The target is the CRISPR-associated endoribonuclease Cas6 from Finegoldia.

Target sequence: MRFDVNITLSDKEIPKDKNRMFLSFIKHNLSKNNKKCFEELYGKGITNRKSFAMASYLPGAIFNENTITIPNKKIKLTISVVDMELGVEIFNSMMGSANSTYRYKDCELTTTSVKLLREKRIENSNEIFKTLSPIVIRDHVREDNKDWFYDLSDAKGQEIFVRNLKYQLEEEFPESKYFLDELEVEVLKNKKTVAKNYGINVQCNLCVLKINAKSEILEHIYKSGVGSYKSQGFGLFDII

Starting minibinder: NDASWESLLRLLRIMRRYLLSEDASFGGDEENLENFIWFLRELARRYRGNPDRVEVFEEFIRFVEEKLQ

Co-folded model of the target and the binder:
């Protein structure tokens, strides 16, 4: 399930750590309108926690040192959810906040509309994906207790991306494990960038990928998003 | 399973309210209404083993189609 949330801002200036603000906004709407869904996403002691992917569209954005300027004070969030029940519950929660205002620090976010999107039905064994939000390729090194972030332009970055994607698929889509040897990723275009995320700078990738896999795997990737921090506004695709 | 159905019925109630109010946030956009019909058809296909649930979606499709005319 895929939908847009259209938002009007009280101020042109938003924090550079924008996904933190957007997740706070979503969390607020869920806690207000659907406590059961809120507990499924944010509750303690949950095994196999469900998730969603998100991207933001910031028309005419000017990126400053500590802020982002949105000249027209209008933004759009795209949310995608592979689990149909969770998707409907999140959609209902966003619709329940239509014309409501949420205050985050010095900025007010007003939901003006929620729009359902059509999803492409994937019937073929390959698709070309374009990032709507950048992909994070994280590897945690236990010895140093440090995170490493990889570039999809590098052979090592592609190796870690595919490894992490197989781990994600094994967890989220267990039936896929019998078909993971068929999974192939070709990087058609990549641009390395940096996003501020919860106070840290995270290296990420804006890319166009050709992915060969069983159509059900491609559908899962399309709906669920990919990569590290996908529930924090990273790794959402569109099909071109 | 019953929770999933209750969530879908809640969605339909919310949508009906907006469609009747002619609120520009949803019901005033022809593309948004067409996308909602598409989604209802996907639901009807998913629940094709349950005729009573399929009829709920088909009835709502007819309601939205009248709104597009």
């Amino acid at each position: 399930m895929r939908f847009d949330v259209n938002i009007t801002l009280s101020d042109k200036e938003i924090p550079k750590d924008k996904n933190r603000m957007f997740l706070s906004f979503i969390k607020h709407n869920l806690s207000k309108n659907n406590k059961k869904c809120f507990e499924e996403l944010y509750g303690k002691g949950i095994t196999n926690r469900k998730s969603f992917a998100m991207a933001s569209y910031l028309p005419g954005a000017i990126f400053n040192e500590n802020t982002i300027t949105i000249p027209n004070k209008k933004i759009k969030l795209t949310i995608s959810v592979v689990d149909m029940e969770l998707g409907v519950e999140i959609f209902n929660s966003m619709m329940g906040s239509a014309n409501s205002t949420y205050r985050y620090k010095d900025c007010e976010l007003t939901t003006t509309s929620v729009k359902l999107l059509r999803e492409k039905r994937i019937e073929n064994s390959n698709e070309i994906f374009k990032t709507l939000s950048p992909i994070v390729i994280r590897d945690h090194v236990r010895e140093d207790n440090k995170d490493w972030f990889y570039d999809l332009s590098d052979a090592k970055g592609q190796e870690i991306f595919v490894r992490n994607l197989k781990y994600q698929l094994e967890e989220e889509f267990p039936e896929s494990k019998y078909f993971l040897d068929e999974l192939e990723v070709e990087v058609l275009k990549n641009k390395k960038t940096v996003a501020k995320n919860y106070g840290i700078n995270v290296q990420c990738n804006l890319c166009v990928l050709k992915i060969n896999a069983k159509s059900e795997i491609l559908e899962h990737i399309y709906k669920s998003g990919v990569g590290s921090y996908k529930s924090q506004g990273f790794g959402l695709f569109d099909i071109i | 399973n019953d929770a999933s159905w209750e969530s879908l019925l809640r969605l339909l109630r919310i949508m009906r309210r907006y469609l009747l109010s002619e609120d520009a946030s949803f019901g005033g956009d022809e593309e948004n209404l067409e996308n909602f019909i598409w989604f209802l058809r996907e639901l009807a296909r998913r629940y094709r083993g349950n005729p009573d649930r399929v009829e709920v979606f088909e009835e709502f499709i007819r309601f939205v189609e009248e709104k597009l005319q």

The structures and effects described here come from a prediction model rather than measurements, and real binding may differ.

The first mutant combines L11W and S25A. Leu11, in the binder's first helix, rests against the target's Val88, Phe91 and Asn92, while Ser25, in the binder's loop, touches target Ser113. Carrying both substitutions, the binder is predicted to bind better than the starting design, and it becomes the incumbent. Trp11 gives up Phe91 but reaches target Met1 and hydrogen bonds to Asn92. Ala25 only grazes the surface, and binder Phe26 picks up Phe91. The larger ring may fill the site better, though either substitution could be responsible.

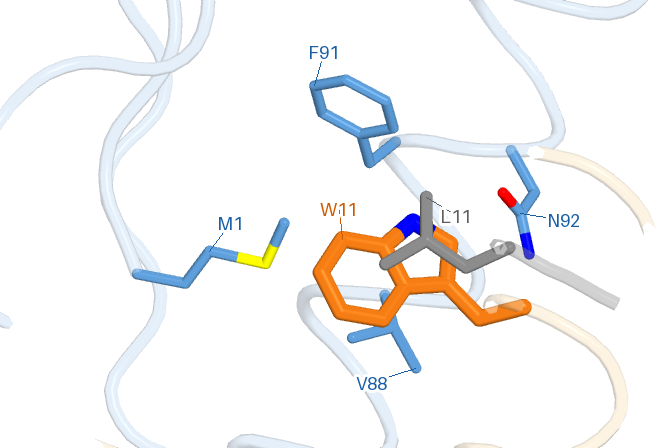
L11W near target Met1, Val88, Phe91 and Asn92, with the old side chain in gray, the new one in orange and target residues in blue. Dashes in these pictures mark polar contacts in a single prediction; the text follows the consensus of the predictions, so the two can differ.

S4A alters a first-helix serine that hydrogen bonds to target Glu85. Per the model, binding moves neither up nor down, so the incumbent stands. Alanine still touches Glu85, and the missing hydrogen bond seems to be worth little.

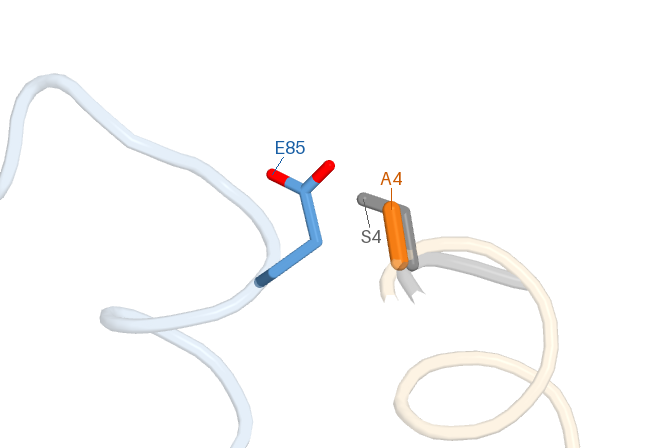
S4A beside target Glu85.

Further along that helix, Y18R replaces a tyrosine that leans on target Met95 and hydrogen bonds to the backbone of Met95 and Gly96. With Y18R, the predicted affinity stays about where it was, and tyrosine is retained. Arginine also lies against Met95 and finds a hydrogen bond to Asn92, so one long side chain with a polar tip can apparently stand in for another.

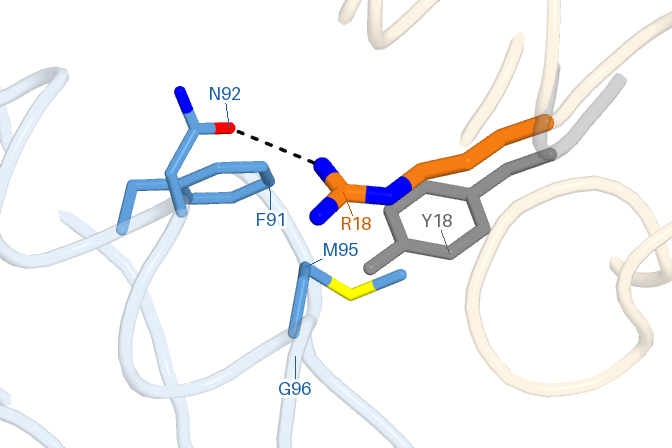
Y18R with target Phe91, Asn92, Met95 and Gly96.

The next mutant pairs F26L with W38Q. The binder's loop residue Phe26 sits on target Phe91 and Met95, and Trp38, in the second helix, covers target Arg118 and Glu119. The computed outcome is a loss of binding, and neither substitution is kept. Leu26 holds only Met95 and Gln38 only Arg118, while binder Glu42 loses its salt bridge to Arg121. Removing the broad aromatic faces probably leaves less surface buried, but their shares cannot be separated.

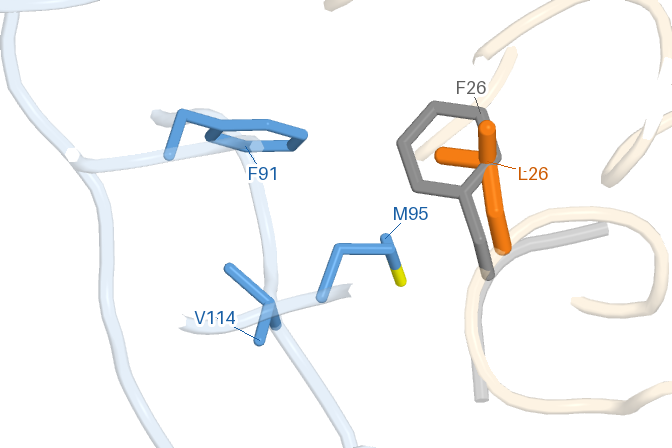
F26L with target Phe91, Met95 and Val114.

R45L removes a second-helix arginine that lies against the target's Arg121, putting positive charges side by side. Checked in silico, it looks like a wash, and Arg45 stays. Leucine hardly reaches Arg121, so any relief from repulsion may be offset by lost contact.

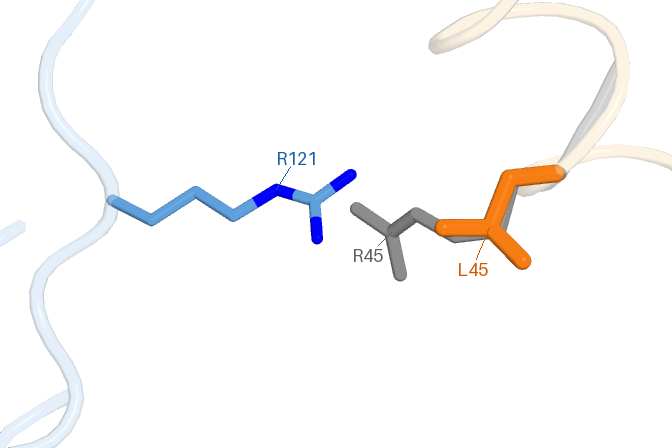
R45L beside target Arg121.

L8A shortens a first-helix leucine that touches target Val88. Given L8A, the model would expect diminished binding, so the incumbent is unchanged. Alanine makes no lasting contact with the target, suggesting that this position needs enough hydrophobic bulk to reach the valine.

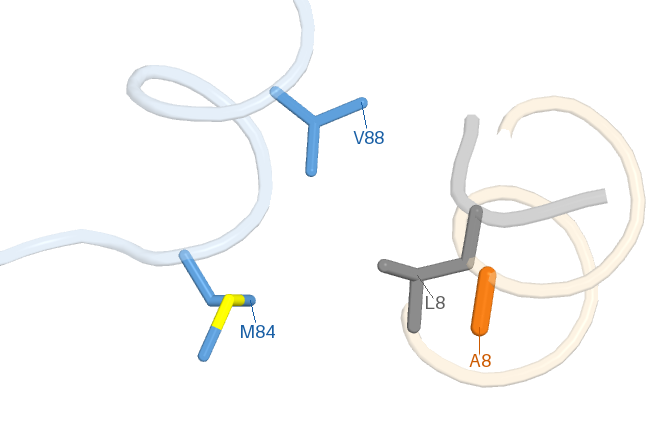
L8A with target Met84 and Val88.

F26Y, E31M and L43F arrive together. Binder Phe26 contacts target Phe91 and Met95. In the second helix, Glu31 forms a salt bridge with target Lys115, and Leu43 touches Met84. Carrying all three, the binder is predicted to bind far worse than the incumbent, and they are dropped. Tyr26 has no stable contact, and Met31 merely brushes Val114, although Phe43 reaches both Met84 and Val88. A hydroxyl at a hydrophobic patch and a missing charge pair are both plausible causes.

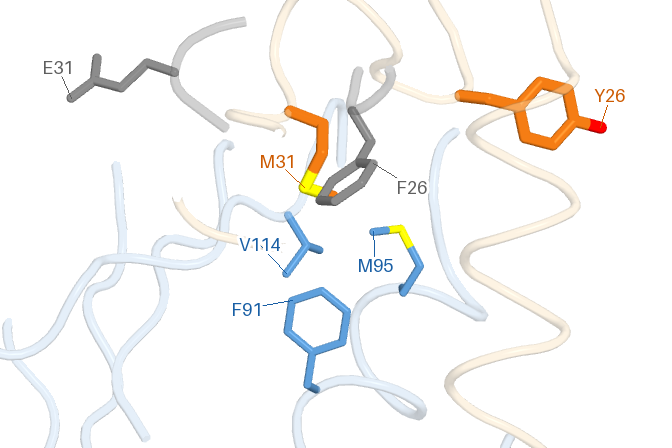
F26Y and E31M with target Phe91, Met95 and Val114, the old binder overlaid on the new pose.

Another mutant, F26V with E31P, changes the same binder phenylalanine on Phe91 and Met95 and the same glutamate paired with Lys115. Per the model, binding moves sharply downward, and the incumbent remains. Val26 keeps only Met95, Pro31 has no persistent partner, and binder Asn32 loses its hydrogen bond to the backbone of target Val114. Besides removing the charge, proline may distort this end of the helix.

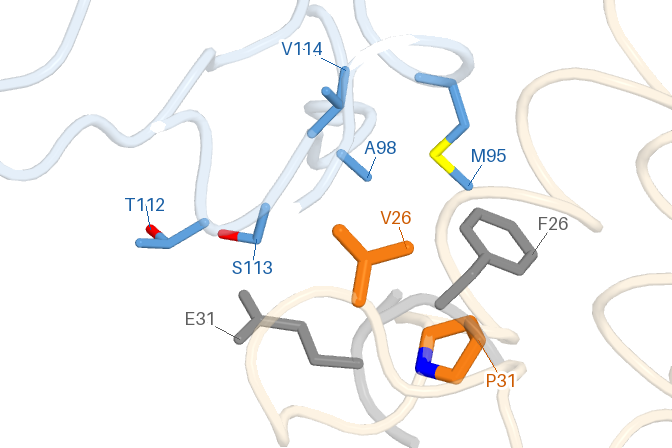
F26V and E31P with target Met95, Ala98, Thr112, Ser113 and Val114, the old binder overlaid on the new pose.

I14L swaps a first-helix isoleucine that rests on target Asn92. With I14L, the modelled affinity is essentially unchanged, and the substitution is not adopted. Leucine makes the same contact, so the branching of this side chain seems unimportant.

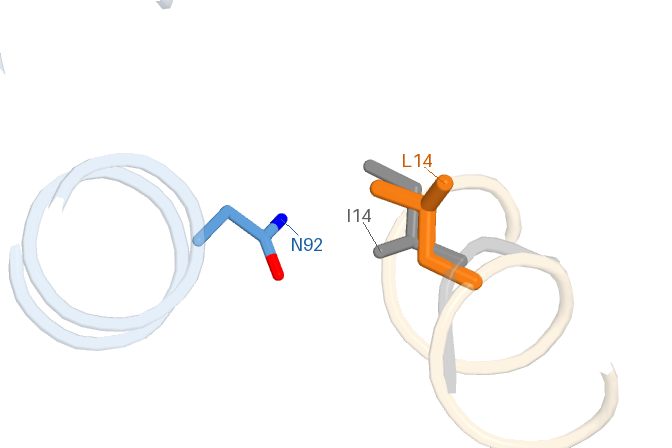
I14L beside target Asn92.

Next come A25D and N32T. Binder Ala25 skims the target around Met95, Ala98 and Thr112 to Val114. Asn32, in the second helix, touches target Lys115 and hydrogen bonds to the backbone of Val114 and Leu116. The predicted outcome is a loss of binding, and both are discarded. Asp25 finds no steady partner, and Thr32 just grazes Lys115. Threonine is probably too short to replace the amide along the target's strand, though the new charge in the loop may also hurt.

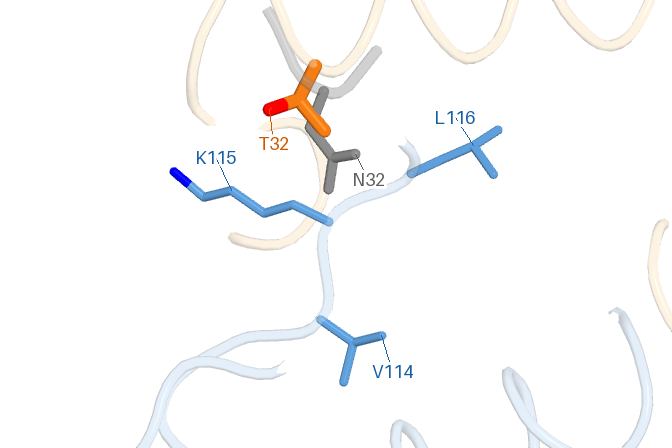
N32T with target Val114, Lys115 and Leu116.

I14A and F36Y alter the binder isoleucine on target Asn92 and a second-helix phenylalanine that touches target Leu116. Checked in silico, the pair looks like an upgrade, and it becomes the incumbent. Ala14 scarcely touches Asn92, while Tyr36 keeps Leu116 and adds Phe91, which binder Phe26 releases. Binder Phe39 also gains Val88. The benefit may come from repacking across this hydrophobic surface, but it cannot be assigned to either substitution.

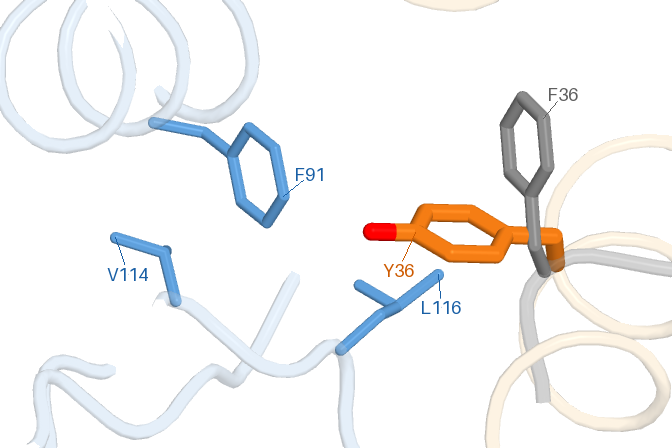
F36Y with target Phe91, Val114 and Leu116.

The following mutant carries Y18N, A25N and N35Y. Binder Tyr18 lies on target Met95, Ala25 lightly brushes the region around Ser113, and Asn35, in the second helix, touches Leu116 and hydrogen bonds to its backbone. Given these substitutions, the model would expect greatly diminished binding, and none is kept. The binder shifts on the target. Asn18 hardly reaches Met95, Asn25 hydrogen bonds to Ser113 and touches Lys115, and Tyr35 lies on Arg118. Losing the backbone anchor and the cover over Met95 may outweigh the new contacts.

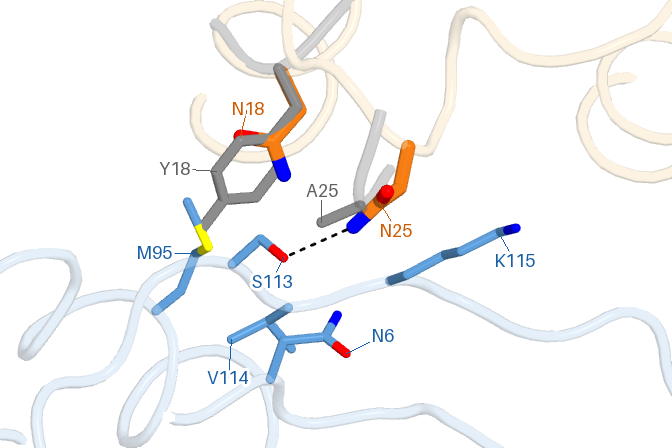
A25N and Y18N with target Asn6, Met95, Ser113, Val114 and Lys115, the old binder overlaid on the new pose.

L8I revisits the first-helix leucine, which now touches target Glu85 as well as Val88. Carrying L8I, the binder is predicted to bind better than the incumbent and replaces it. Isoleucine keeps the same partners, while binder Arg46 gains contact with Met84 and Glu85. Unlike alanine, isoleucine preserves the bulk, and its shape may seat the helices a little differently.

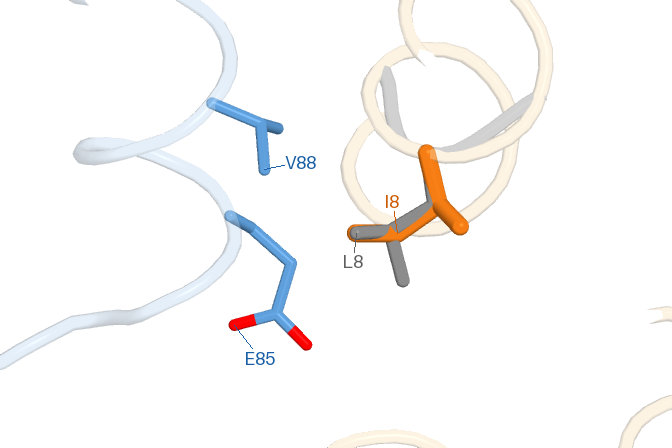
L8I with target Glu85 and Val88.

R10K is then combined with F26L. Arg10, in the binder's first helix, forms a salt bridge with target Glu89, and Phe26 now rests on Met95. Per the model, binding moves steeply downward, so the incumbent holds. Lys10 loses the salt bridge and only grazes target Asn33 and Asn34. Leu26 still touches Met95, but neighboring Ala25 loses its backbone hydrogen bond to target Val114. The loop may need the ring to hold its shape, though the lysine could contribute too.

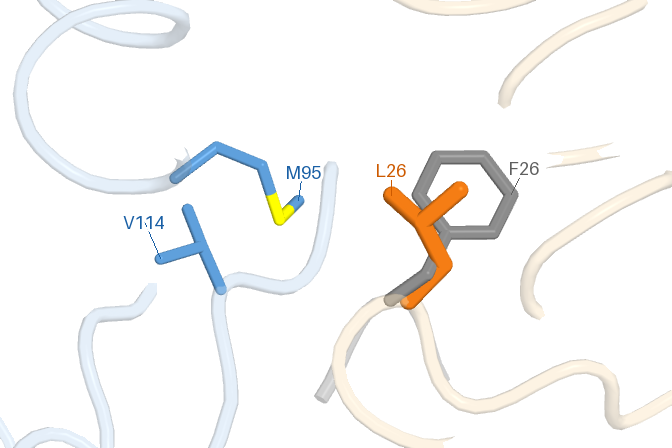
F26L with target Met95 and Val114.

R10E, on its own, reverses the charge of the binder arginine paired with target Glu89. With R10E, the predicted affinity stays roughly level, and Arg10 is retained. Glutamate loses the salt bridge and merely brushes Asn92. That bridge therefore looks dispensable, which casts more suspicion on F26L in the previous mutant.

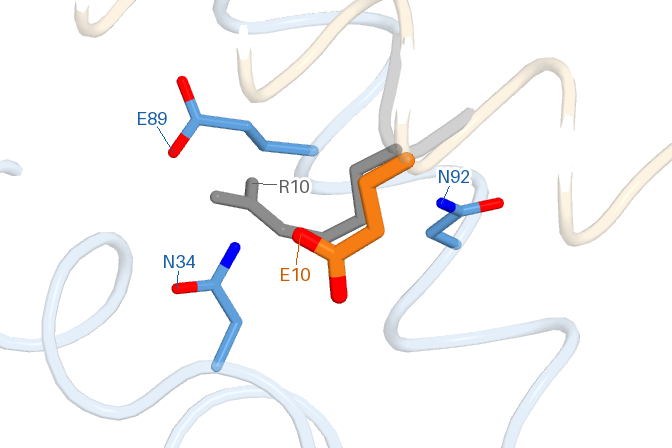
R10E with target Asn34, Glu89 and Asn92.

S4G, Y36L and R46K make up the next mutant. Binder Ser4 touches target Glu85, and Tyr36 contacts Phe91 and Leu116. Arg46, in the second helix, forms salt bridges with Asp83 and Glu85 and leans on Met84. The computed outcome is a gain in binding, and all three are adopted. Gly4 hardly meets Glu85, Lys46 preserves the salt bridges and the Met84 contact, and Leu36 keeps Leu116 while binder Phe26 regains Phe91. The smaller residue at 36 may make room for that ring, but the contacts do not settle which substitution helps.

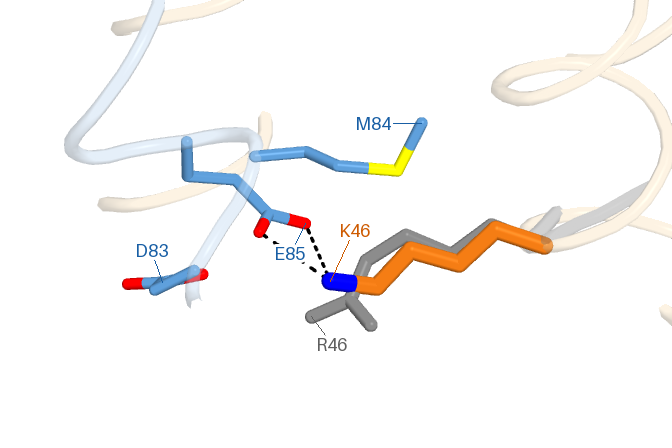
R46K with target Asp83, Met84 and Glu85.

This mutant is the best design overall, predicted with a confident interface to bind far better than the start. It differs from the start by S4G, L8I, L11W, I14A, S25A, F36L and R46K.

Final minibinder: NDAGWESILRWLRAMRRYLLSEDAAFGGDEENLENLIWFLRELARKYRGNPDRVEVFEEFIRFVEEKLQ

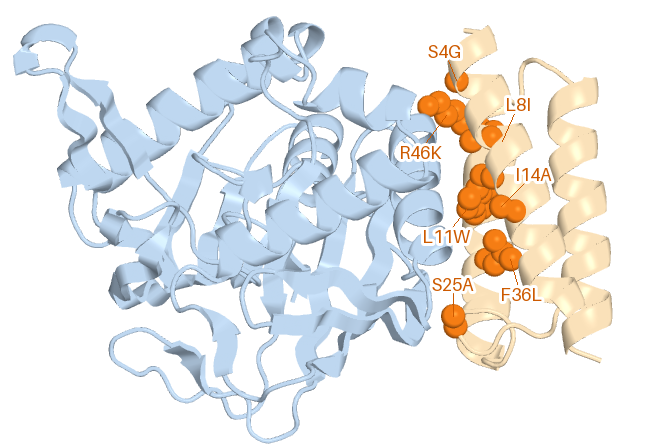
The final complex, with the target in pale blue, the binder in pale orange and side chains that differ from the start as orange spheres.

The predictions favor a binder that covers the target's hydrophobic surface at Met84, Val88, Phe91, Met95 and Leu116. On the binder, that means isoleucine at 8 rather than leucine or alanine, and a long side chain at 18. The best design also has tryptophan at 11 and 38, leucine at 36 and phenylalanine at 39, though none was tested alone. Phe26 looks worth keeping, since every mutant that replaced it fared worse, albeit always alongside other substitutions.

Around this core, the model favors polar anchors: Asn32 and Asn35 on the backbone of the target's strand, Glu31 against Lys115, and a positive residue at 46 facing Asp83 and Glu85. Binder positions 4, 10, 14 and 45 appear more forgiving. The predictions argue against shrinking position 8 and, with less certainty, against replacing the ring at 26, putting a larger polar residue in place of Ala25, or removing the anchors along the strand.